# Editing a minibinder against a tetratricopeptide repeat protein

The target is a tetratricopeptide repeat-containing protein from Pseudomonadota.

Target sequence: MQPPDKGDVQLLIQVGFLAAGRGDVAAALRIFEALAVLRPEQAFAFVGLGSALMNAGRAGEAVQRLQAVSLPPGAEADMLDSFKALALQLAGRHSESRSLLRQLVLRAGSVARSPGARLAARLLGEASDKPPIPAGAAPWRPAPRAVPFS

Starting binder: DEDEEQRKEIKEVMKEFFESFFKDPIEAVLSSSSGSDGVLLVVLVVLVVDDFVRGVLRLVESFLR

Computed backbone of the complex, before any changes:
């Protein structure tokens, strides 16, 4: 089998996202799994996989797929991590989701933010509207009498 | 309202993300193609982006609830 050229990969990307949008989750997953092998350094295939799974109510599976991926620091990793946080939240792992979003926003800084970092900042703004409290702020940290089962 | 502005920004972010990996096919088709095939590819990209963004917005709404 010859390696696909750039045009073939781009067509597969379009078909993968089209299948996901039409609700053909099985076809979308097969296509994005192939694309993840062909372009393991780019986030789009994993974003497509995660999105298709989350929209099908399979957020736990989306977490597994997205957590297995490691990308070098940069715009691709930022978008991956934002979708990982979406999957974590939908899977009920709220603390992990918030922590990931905060780490992403802090590492991205405020200059020339990638699309993934901008998404993370928007998601974090709805989940938390306060900056981290400096050391010495007692009412935040030692609230062990808080909600027992939340 | 705030929800509408957040949705608009998320749409913009996702469109920028799509442009990072769809842009080459559009430019290649528009610069070298025989017209009708290029138009179909551009229409496909527009439809794919719209459908995916709507799916992402649903995920974000679930996140916010």
């Amino acid at each position: 089998m010859q390696p696909p050229d750039k045009g073939d990969v781009q067509l597969l990307i379009q078909v993968g996202f089209l299948a996901a949008g039409r609700g053909d989750v099985a076809a979308a997953l097969r296509i994005f799994e192939a694309l993840a092998v062909l372009r393991p350094e780019q986030a789009f295939a994993f974003v497509g996989l995660g999105s298709a799974l989350m929209n099908a109510g399979r957020a736990g599976e989306a977490v597994q797929r997205l957590q297995a991926v490691s990308l070098p620091p940069g715009a691709e990793a930022d978008m991956l991590d934002s979708f990982k946080a979406l999957a974590l939240q939908l899977a009920g792992r709220h603390s992990e989701s918030r922590s990931l979003l905060r780490q992403l926003v802090l590492r991205a800084g405020s200059v020339a933010r990638s699309p993934g970092a901008r998404l993370a900042a928007r998601l974090l703004g709805e989940a938390s509207d306060k900056p981290p409290i400096p050391a010495g702020a007692a009412p935040w940290r030692p609230a062990p009498r808080a909600v027992p089962f939340s | 309202d705030e929800d509408e502005e957040q949705r608009k920004e998320i749409k913009e972010v996702m469109k920028e993300f799509f442009e990072s990996f769809f842009k080459d096919p559009i430019e290649a088709v528009l610069s070298s193609s025989s017209g009708s095939d290029g138009v179909l590819l551009v229409v496909l990209v527009v439809l794919v982006v719209d459908d995916f963004v709507r799916g992402v917005l649903r995920l974000v709404e679930s996140f916010l609830r």

Every structure and binding effect described here is computed, and none has been measured.

## The binder's second helix

Problem: What does L41->Y + L44->K + V56->I do to the starting binder? Its L41 and L44 graze target Q14, and V56 rests on target F83.

Solution: The model rates this design less likely to bind, so the start remains the current lead. No reliable pose emerges, which leaves the cause open.

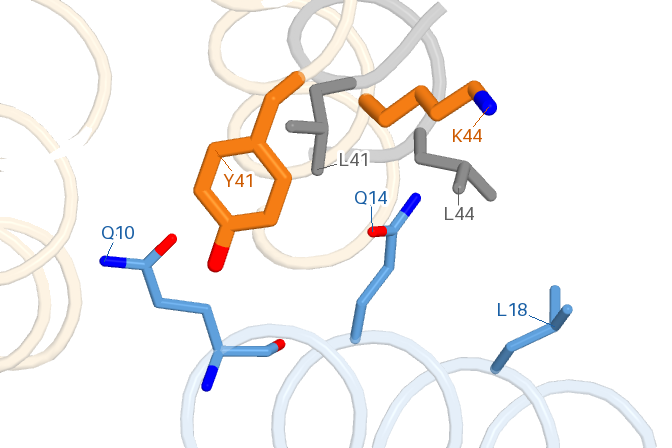
L41->Y + L44->K near target Q10, Q14 and L18, with old side chains gray, new ones orange and target residues blue. Dashes in these pictures mark polar contacts in a single prediction; the text counts only contacts that most of the models share.

Problem: How does V29->L + S31->A + L59->Q fare? Binder V29 and S31, in the first helix, have no steady partners, while L59 lies against target M54, N55 and L90.

Solution: Binding is predicted to be less likely, and the model cannot place the binder with confidence. Only L59 had steady contacts to lose, so putting a polar amide against methionine and leucine is a plausible cause.

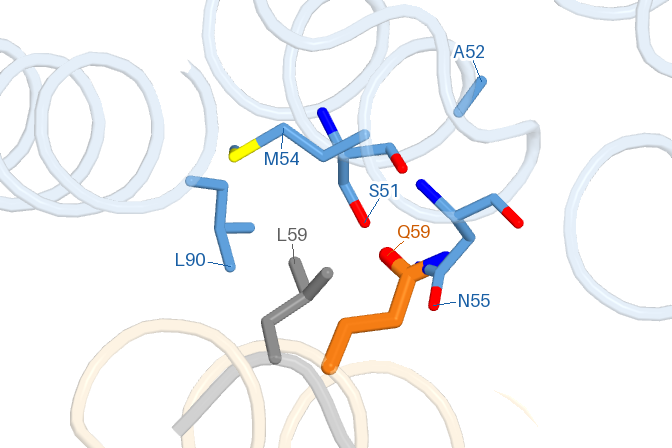
L59->Q near target M54, N55 and L90, with the variant laid onto the earlier pose.

Problem: What about P25->I + L59->Q? Binder P25 touches target Q10, and L59 sits on target M54, N55 and L90.

Solution: This pair is also less likely to bind, by the model, and its pose is uncertain. Glutamine at 59 is the shared suspect, though replacing a rigid proline could also alter the first helix.

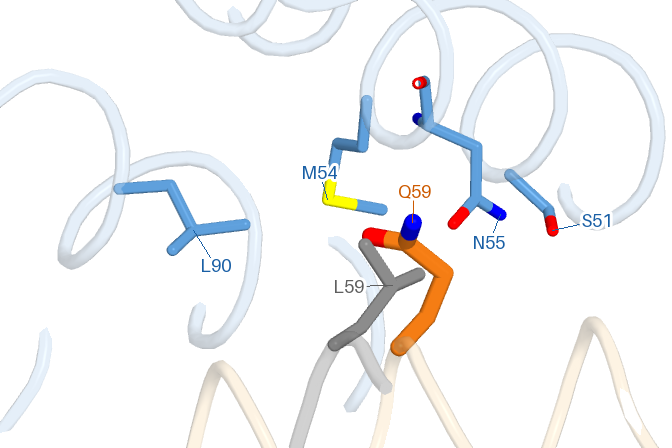
L59->Q beside target S51, M54, N55 and L90, with the variant laid onto the earlier pose.

Problem: What happens with V29->L + F52->W + L59->Q? Binder V29 has no steady contact, F52 meets target F17, V47 and S51, and L59 covers target M54, N55 and L90.

Solution: The predicted chance of binding falls, with no dependable pose. Because Q59 is present again, the result says little about the tryptophan.

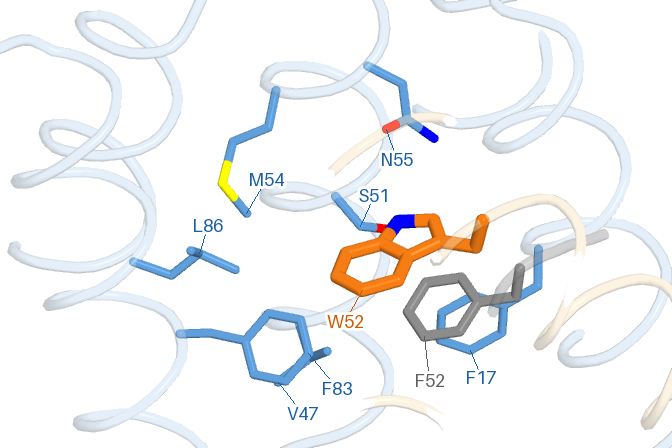
F52->W among target F17, V47, S51 and F83.

## Around target F17, V47 and F83

Problem: How does V48->A + F52->W compare with the start? Binder V48 touches target F17 and L18, and F52, a turn along the helix, touches target F17, V47 and S51.

Solution: By the model it is less likely to bind, and no clear pose forms. Alanine may leave too little nonpolar surface against target F17, but the two edits cannot be separated.

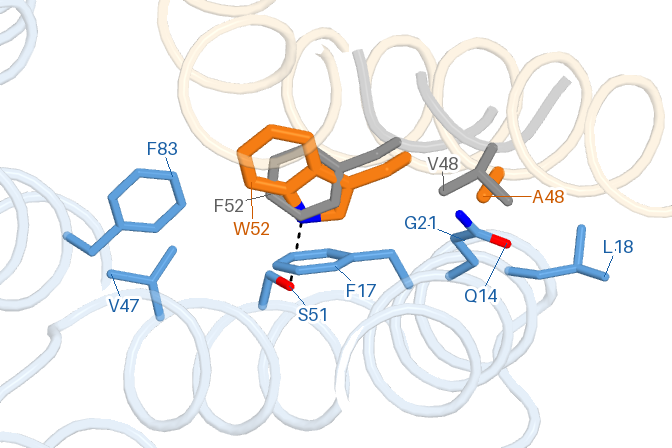
V48->A + F52->W near target F17, L18, V47 and S51.

Problem: What comes of Q6->R + F22->M + L41->A + F52->W? Binder Q6 brushes target E126 and L41 brushes target Q14. F22 lies on target I13 and Q14, and F52 on target F17, V47 and S51.

Solution: This design is more likely to bind, by the model, and becomes the current lead with all four edits. W52 keeps the old partners, reaches target F83 and forms a hydrogen bond with target S51. Tryptophan plausibly suits the spot because it combines a broad ring with an NH donor, although it did not rescue the earlier combinations.

M22 settles on target Q10 and I13, R6 grazes target R122, and A41 still only skims Q14. Binder A28 and V29 also gain contacts, with target K6 and Q10. The credit belongs to the set.

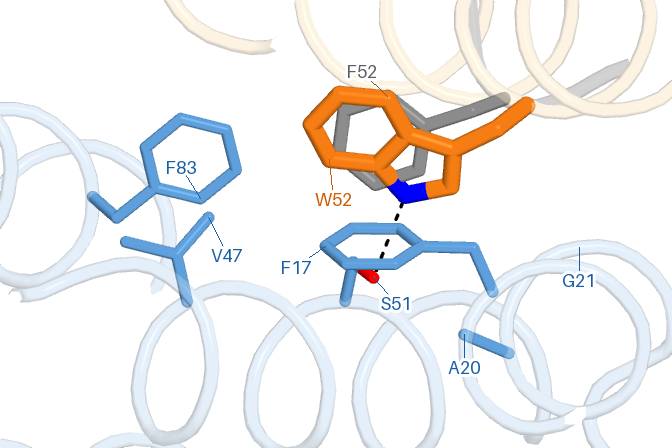
F52->W beside target F17, V47, S51 and F83.

Problem: Where does V13->I + M14->L + V43->A take the current lead? Binder V13 touches target P115 and R118, M14 touches target M79 and F83, and V43 has no steady partner.

Solution: The model finds binding more likely, and all three edits are carried forward. I13 extends to target L119, L14 keeps F83 but leaves M79, and A43 stays off the interface. Isoleucine's extra carbon may fill space beside L119, though its effect is not isolated.

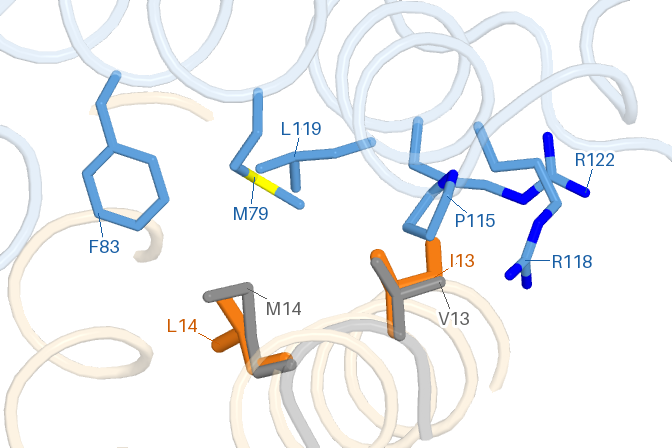
V13->I + M14->L near target M79, F83, P115, R118 and L119.

## The target patch around L86, Q89 and L90

Problem: What is the effect of L44->H + F63->S? Binder L44 skims target Q14, while F63 spreads over target L86, Q89, L101 and L123.

Solution: The design is about as likely to bind, by the model, and the current lead stays. H44 still skims Q14, and S63 touches target Q89 and L90. Losing the ring's contacts costs surprisingly little, which suggests that this end of the helix is not an essential anchor.

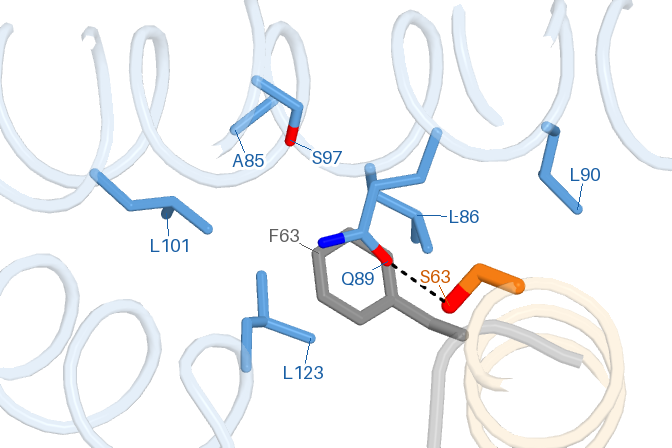
F63->S near target L86, Q89, L90, L101 and L123.

Problem: How does E2->K + A28->L + V56->L + F63->L turn out? Binder E2 has no steady partner, A28 touches target K6, V56 touches target F83, and F63 covers target L86, Q89, L101 and L123.

Solution: Predicted binding becomes far less likely. K2 finds no partner, L28 loses K6, L56 keeps F83, and L63 touches Q89 and L90. Serine at 63 made the same shift without apparent cost, so the other edits may matter more. The contacts do not explain so large a drop.

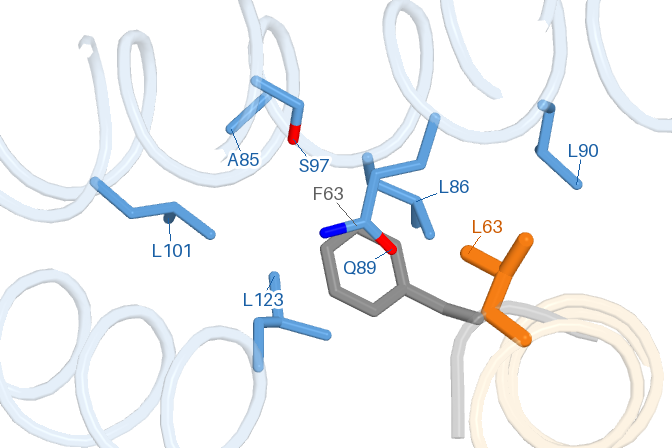
F63->L near target L86, Q89, L90, L101 and L123.

Problem: What follows from I10->L + F17->S + V45->Y + G55->L? Binder I10 rests on target L119 and R122, and binder F17 on target A43, F44, V47 and M79. V45 touches target Q14, and G55 grazes target N55.

Solution: The model judges this far less likely to bind and offers no trustworthy pose. Serine probably leaves a hydrophobic pocket unfilled at 17, and the bulkier residues at 45 and 55 may add crowding.

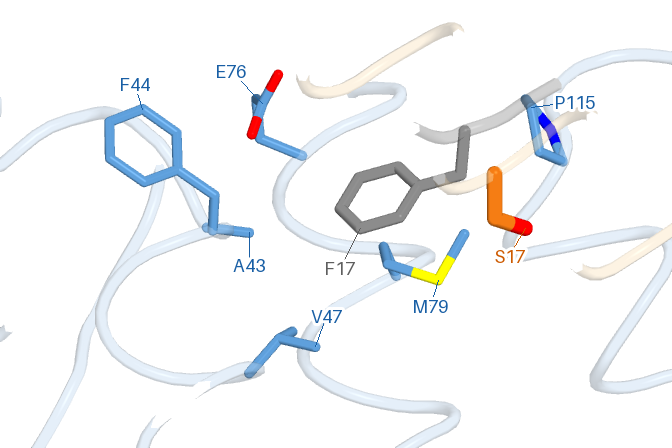
Binder F17->S near target A43, F44, V47 and M79.

Problem: What does E5->H + L59->I change? Binder E5 has no steady contact, and L59 sits against target M54, N55, L86 and L90.

Solution: The predicted likelihood of binding is essentially unchanged, and neither edit is kept. H5 stays off the interface, while I59 holds M54, L86 and L90 but loses N55. This suggests that nonpolar bulk matters more at 59 than leucine's exact shape.

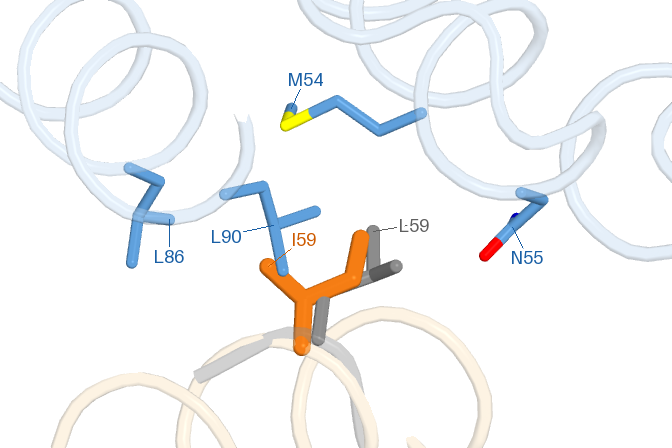
L59->I near target M54, N55, L86 and L90, with the old binder laid onto the new pose.

## The target's F44 pocket and its neighbours

Problem: How does the model treat F17->A + F21->K + F63->V? Binder F17 lies on target A43, F44, V47 and M79, and F21 on target I13, F17 and F44. F63 covers target L86, Q89, L101 and L123.

Solution: It rates the design much less likely to bind. A17 touches only target P115, and binder F18 takes over contacts with target F44, V47 and M79. K21 keeps F44 and forms a salt bridge with target E76, while V63 touches L86, Q89 and L90. The first helix seems to reseat itself, and the new charge pair apparently cannot make up for the missing rings.

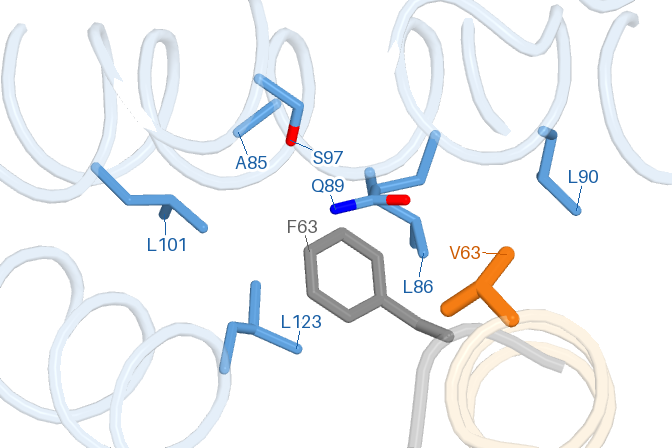
F63->V near target L86, Q89, L90, L101 and L123.

Problem: What about P25->R + A41->G + L59->R? Binder P25 touches target Q10, A41 grazes target Q14, and L59 meets target M54, N55, L86 and L90.

Solution: Binding is far less likely, by the model, with no settled pose. Arginine brings a charge to the largely oily patch at 59, and glycine may loosen the second helix. Either could contribute, as could the loss of proline.

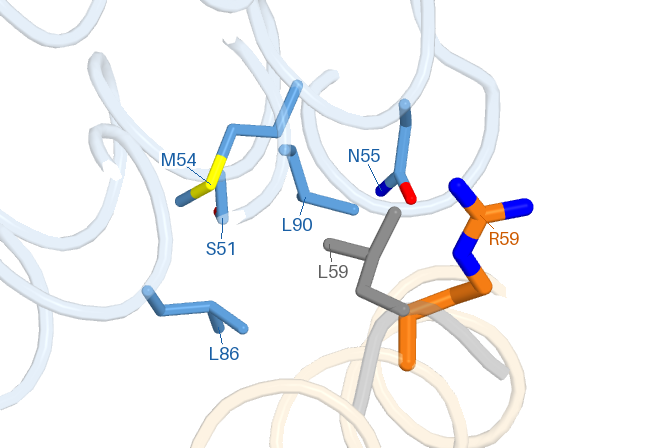
L59->R near target M54, N55, L86 and L90, with the variant laid onto the earlier pose.

Problem: What results from F17->G + F21->K + V60->I? Binder F17 contacts target A43, F44, V47 and M79, F21 contacts target I13, F17 and F44, and V60 contacts target L86 and L123.

Solution: The modelled chance of binding drops steeply, and the pose is unresolved. Both rings that meet target F44 are gone again, the likeliest explanation. Glycine also tends to destabilize a helix.

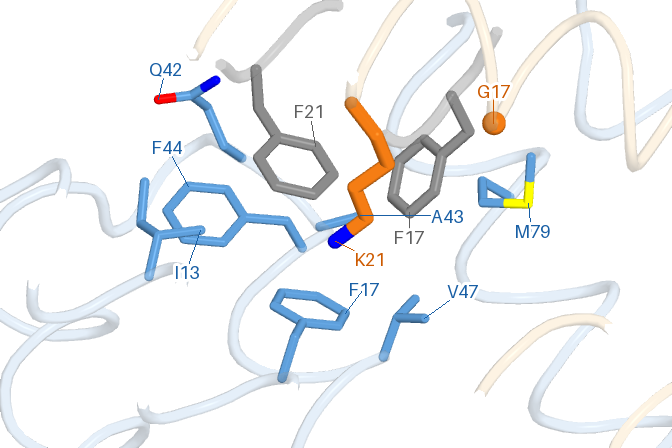
Binder F17->G + F21->K near target I13, F17, F44, V47 and M79, with the variant laid onto the earlier pose.

Problem: How does E2->Q + E16->K + F17->Y + L44->E fare? Binder E2 has no steady partner, and L44 skims target Q14. E16 touches target P115 and forms a salt bridge with target R118, while binder F17 occupies the pocket of target A43, F44, V47 and M79.

Solution: This design is far less likely to bind, by the model, and has no reliable pose. Lysine at 16 would turn attraction to R118 into repulsion, a reasonable suspect among the four edits.

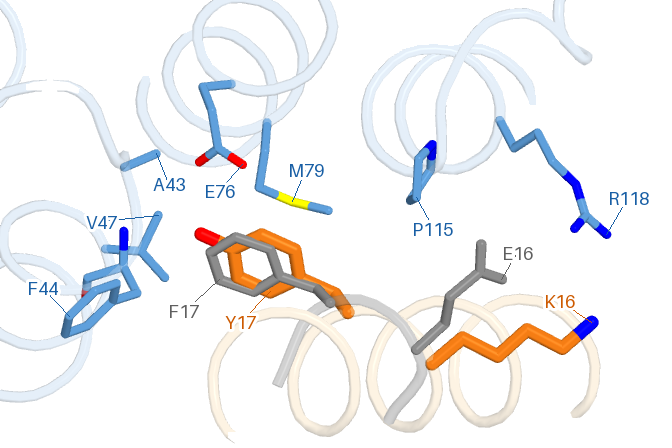
Binder E16->K + F17->Y near target F44, V47, M79, P115 and R118.

Problem: And E9->D + F17->Y? Binder E9 lies against target R122 in a salt bridge, and binder F17 touches target A43, F44, V47 and M79.

Solution: The model makes this pair more likely to bind, and it becomes the current lead. D9 preserves the salt bridge. Y17 still lies on F44, V47 and M79 and adds a hydrogen bond to the backbone of F44, while binder R6 gains one to the backbone of target L123.

Tyrosine plausibly fills the pocket while giving its hydroxyl a partner, though D9 may share the credit. The previous design's drop therefore probably comes from its other edits.

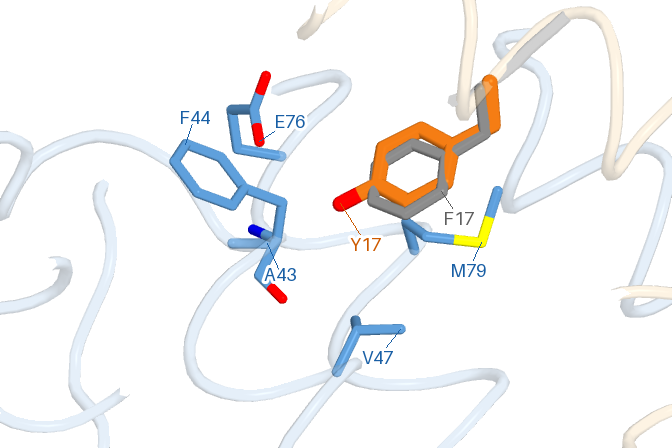
Binder F17->Y among target A43, F44, V47, E76 and M79.

## Target M54 and N55

Problem: What does D9->E + V48->A + L59->Q do to the current lead? Binder D9 pairs with target R122, V48 touches target Q14 and F17, and L59 rests on target M54, N55, L86 and L90.

Solution: It leaves the binder much less likely to bind, by the model. E9 keeps the salt bridge, and A48 trades target F17 for L18. Q59 stays against M54, L86 and L90 and forms hydrogen bonds with target N55 and the backbone of target S51. Those bonds may not repay the cost of taking an amide out of water. Binder R6 also loses its bond to target L123, so several changes could be responsible.

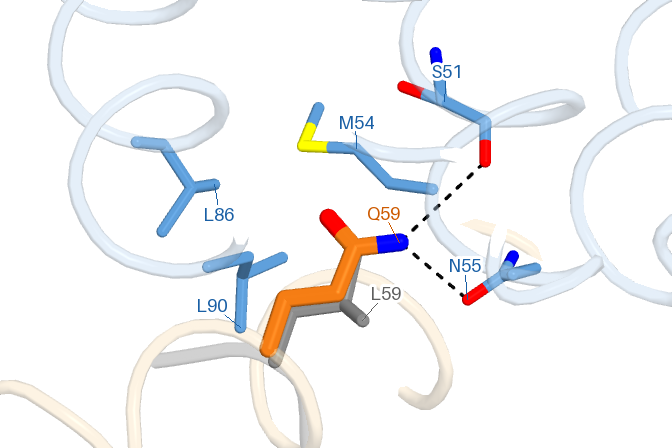
L59->Q beside target S51, M54, N55, L86 and L90.

Problem: What happens with F21->K + M22->G + L59->Q + R65->N? Binder F21 touches target I13, F17 and F44, M22 touches target Q10, I13 and Q14, and L59 touches target M54, N55, L86 and L90. R65, at the binder's tail, has no steady partner.

Solution: Predicted binding is far less likely, and the model finds no convincing placement. Hydrophobic side chains disappear from both helices at once, which probably removes too much of the interface.

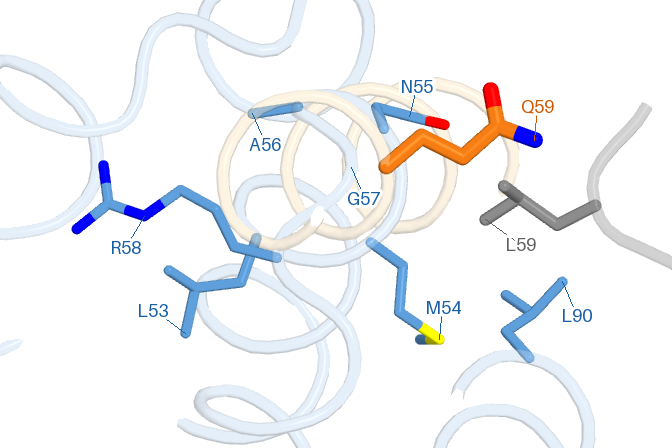
L59->Q near target M54, N55 and L90, with the variant laid onto the earlier pose.

Problem: How does D3->K + D9->E + L59->Q compare? Binder D3 has no steady contact, D9 forms a salt bridge with target R122, and L59 lies on target M54, N55, L86 and L90.

Solution: By the model, this design is much less likely to bind, with no dependable pose, and the current lead stands. Glutamate at 9 served in earlier leads, so suspicion falls mainly on Q59, although it is never tested alone.

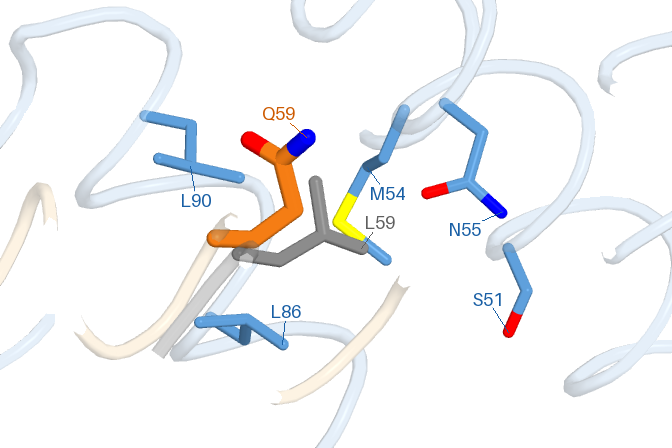
L59->Q near target S51, M54, N55, L86 and L90.

## What this target wants

The best design overall carries Q6->R + E9->D + V13->I + M14->L + F17->Y + F22->M + L41->A + V43->A + F52->W. By the model it is far more likely to bind than the start, and its predicted interface is confident.

Final binder: DEDEERRKDIKEILKEYFESFMKDPIEAVLSSSSGSDGVLAVALVVLVVDDWVRGVLRLVESFLR

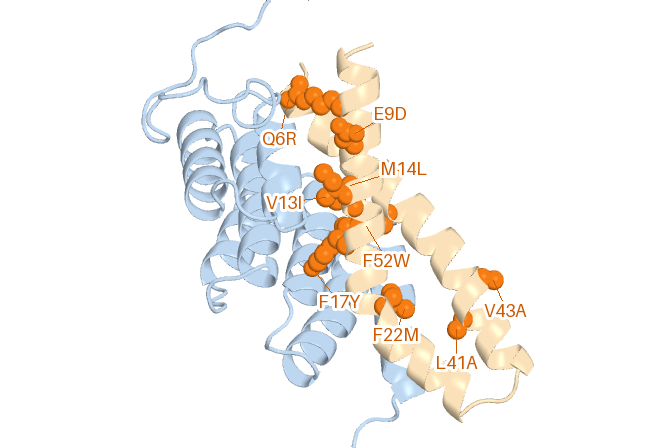
The final complex, with the target pale blue, the binder pale orange and side chains that differ from the start as orange spheres.

The predictions favor a hydrophobic core with aromatic residues at binder positions 17, 21 and 52. Y17 fills the pocket of target F44, V47 and M79, F21 covers target I13, F17 and F44, and W52 spans target F17, V47 and F83. The tyrosine and tryptophan also make hydrogen bonds, though each arrived alongside other edits.

Around that core, the model favors nonpolar side chains: binder I10 and I13 against target L119, L14 and V56 against target F83, and V48 against target F17. Position 59 suits leucine or isoleucine, facing target M54, L86 and L90. Acidic residues at binder 9 and 16 complement target R122 and R118, while 63 appears more forgiving.

The predictions argue against small residues at binder 17, lysine at 16 or 21, alanine at 48, and glutamine or arginine at 59, although all were tried only in combinations. Hydrogen bonds and salt bridges seem most useful here when they add to hydrophobic packing without replacing it.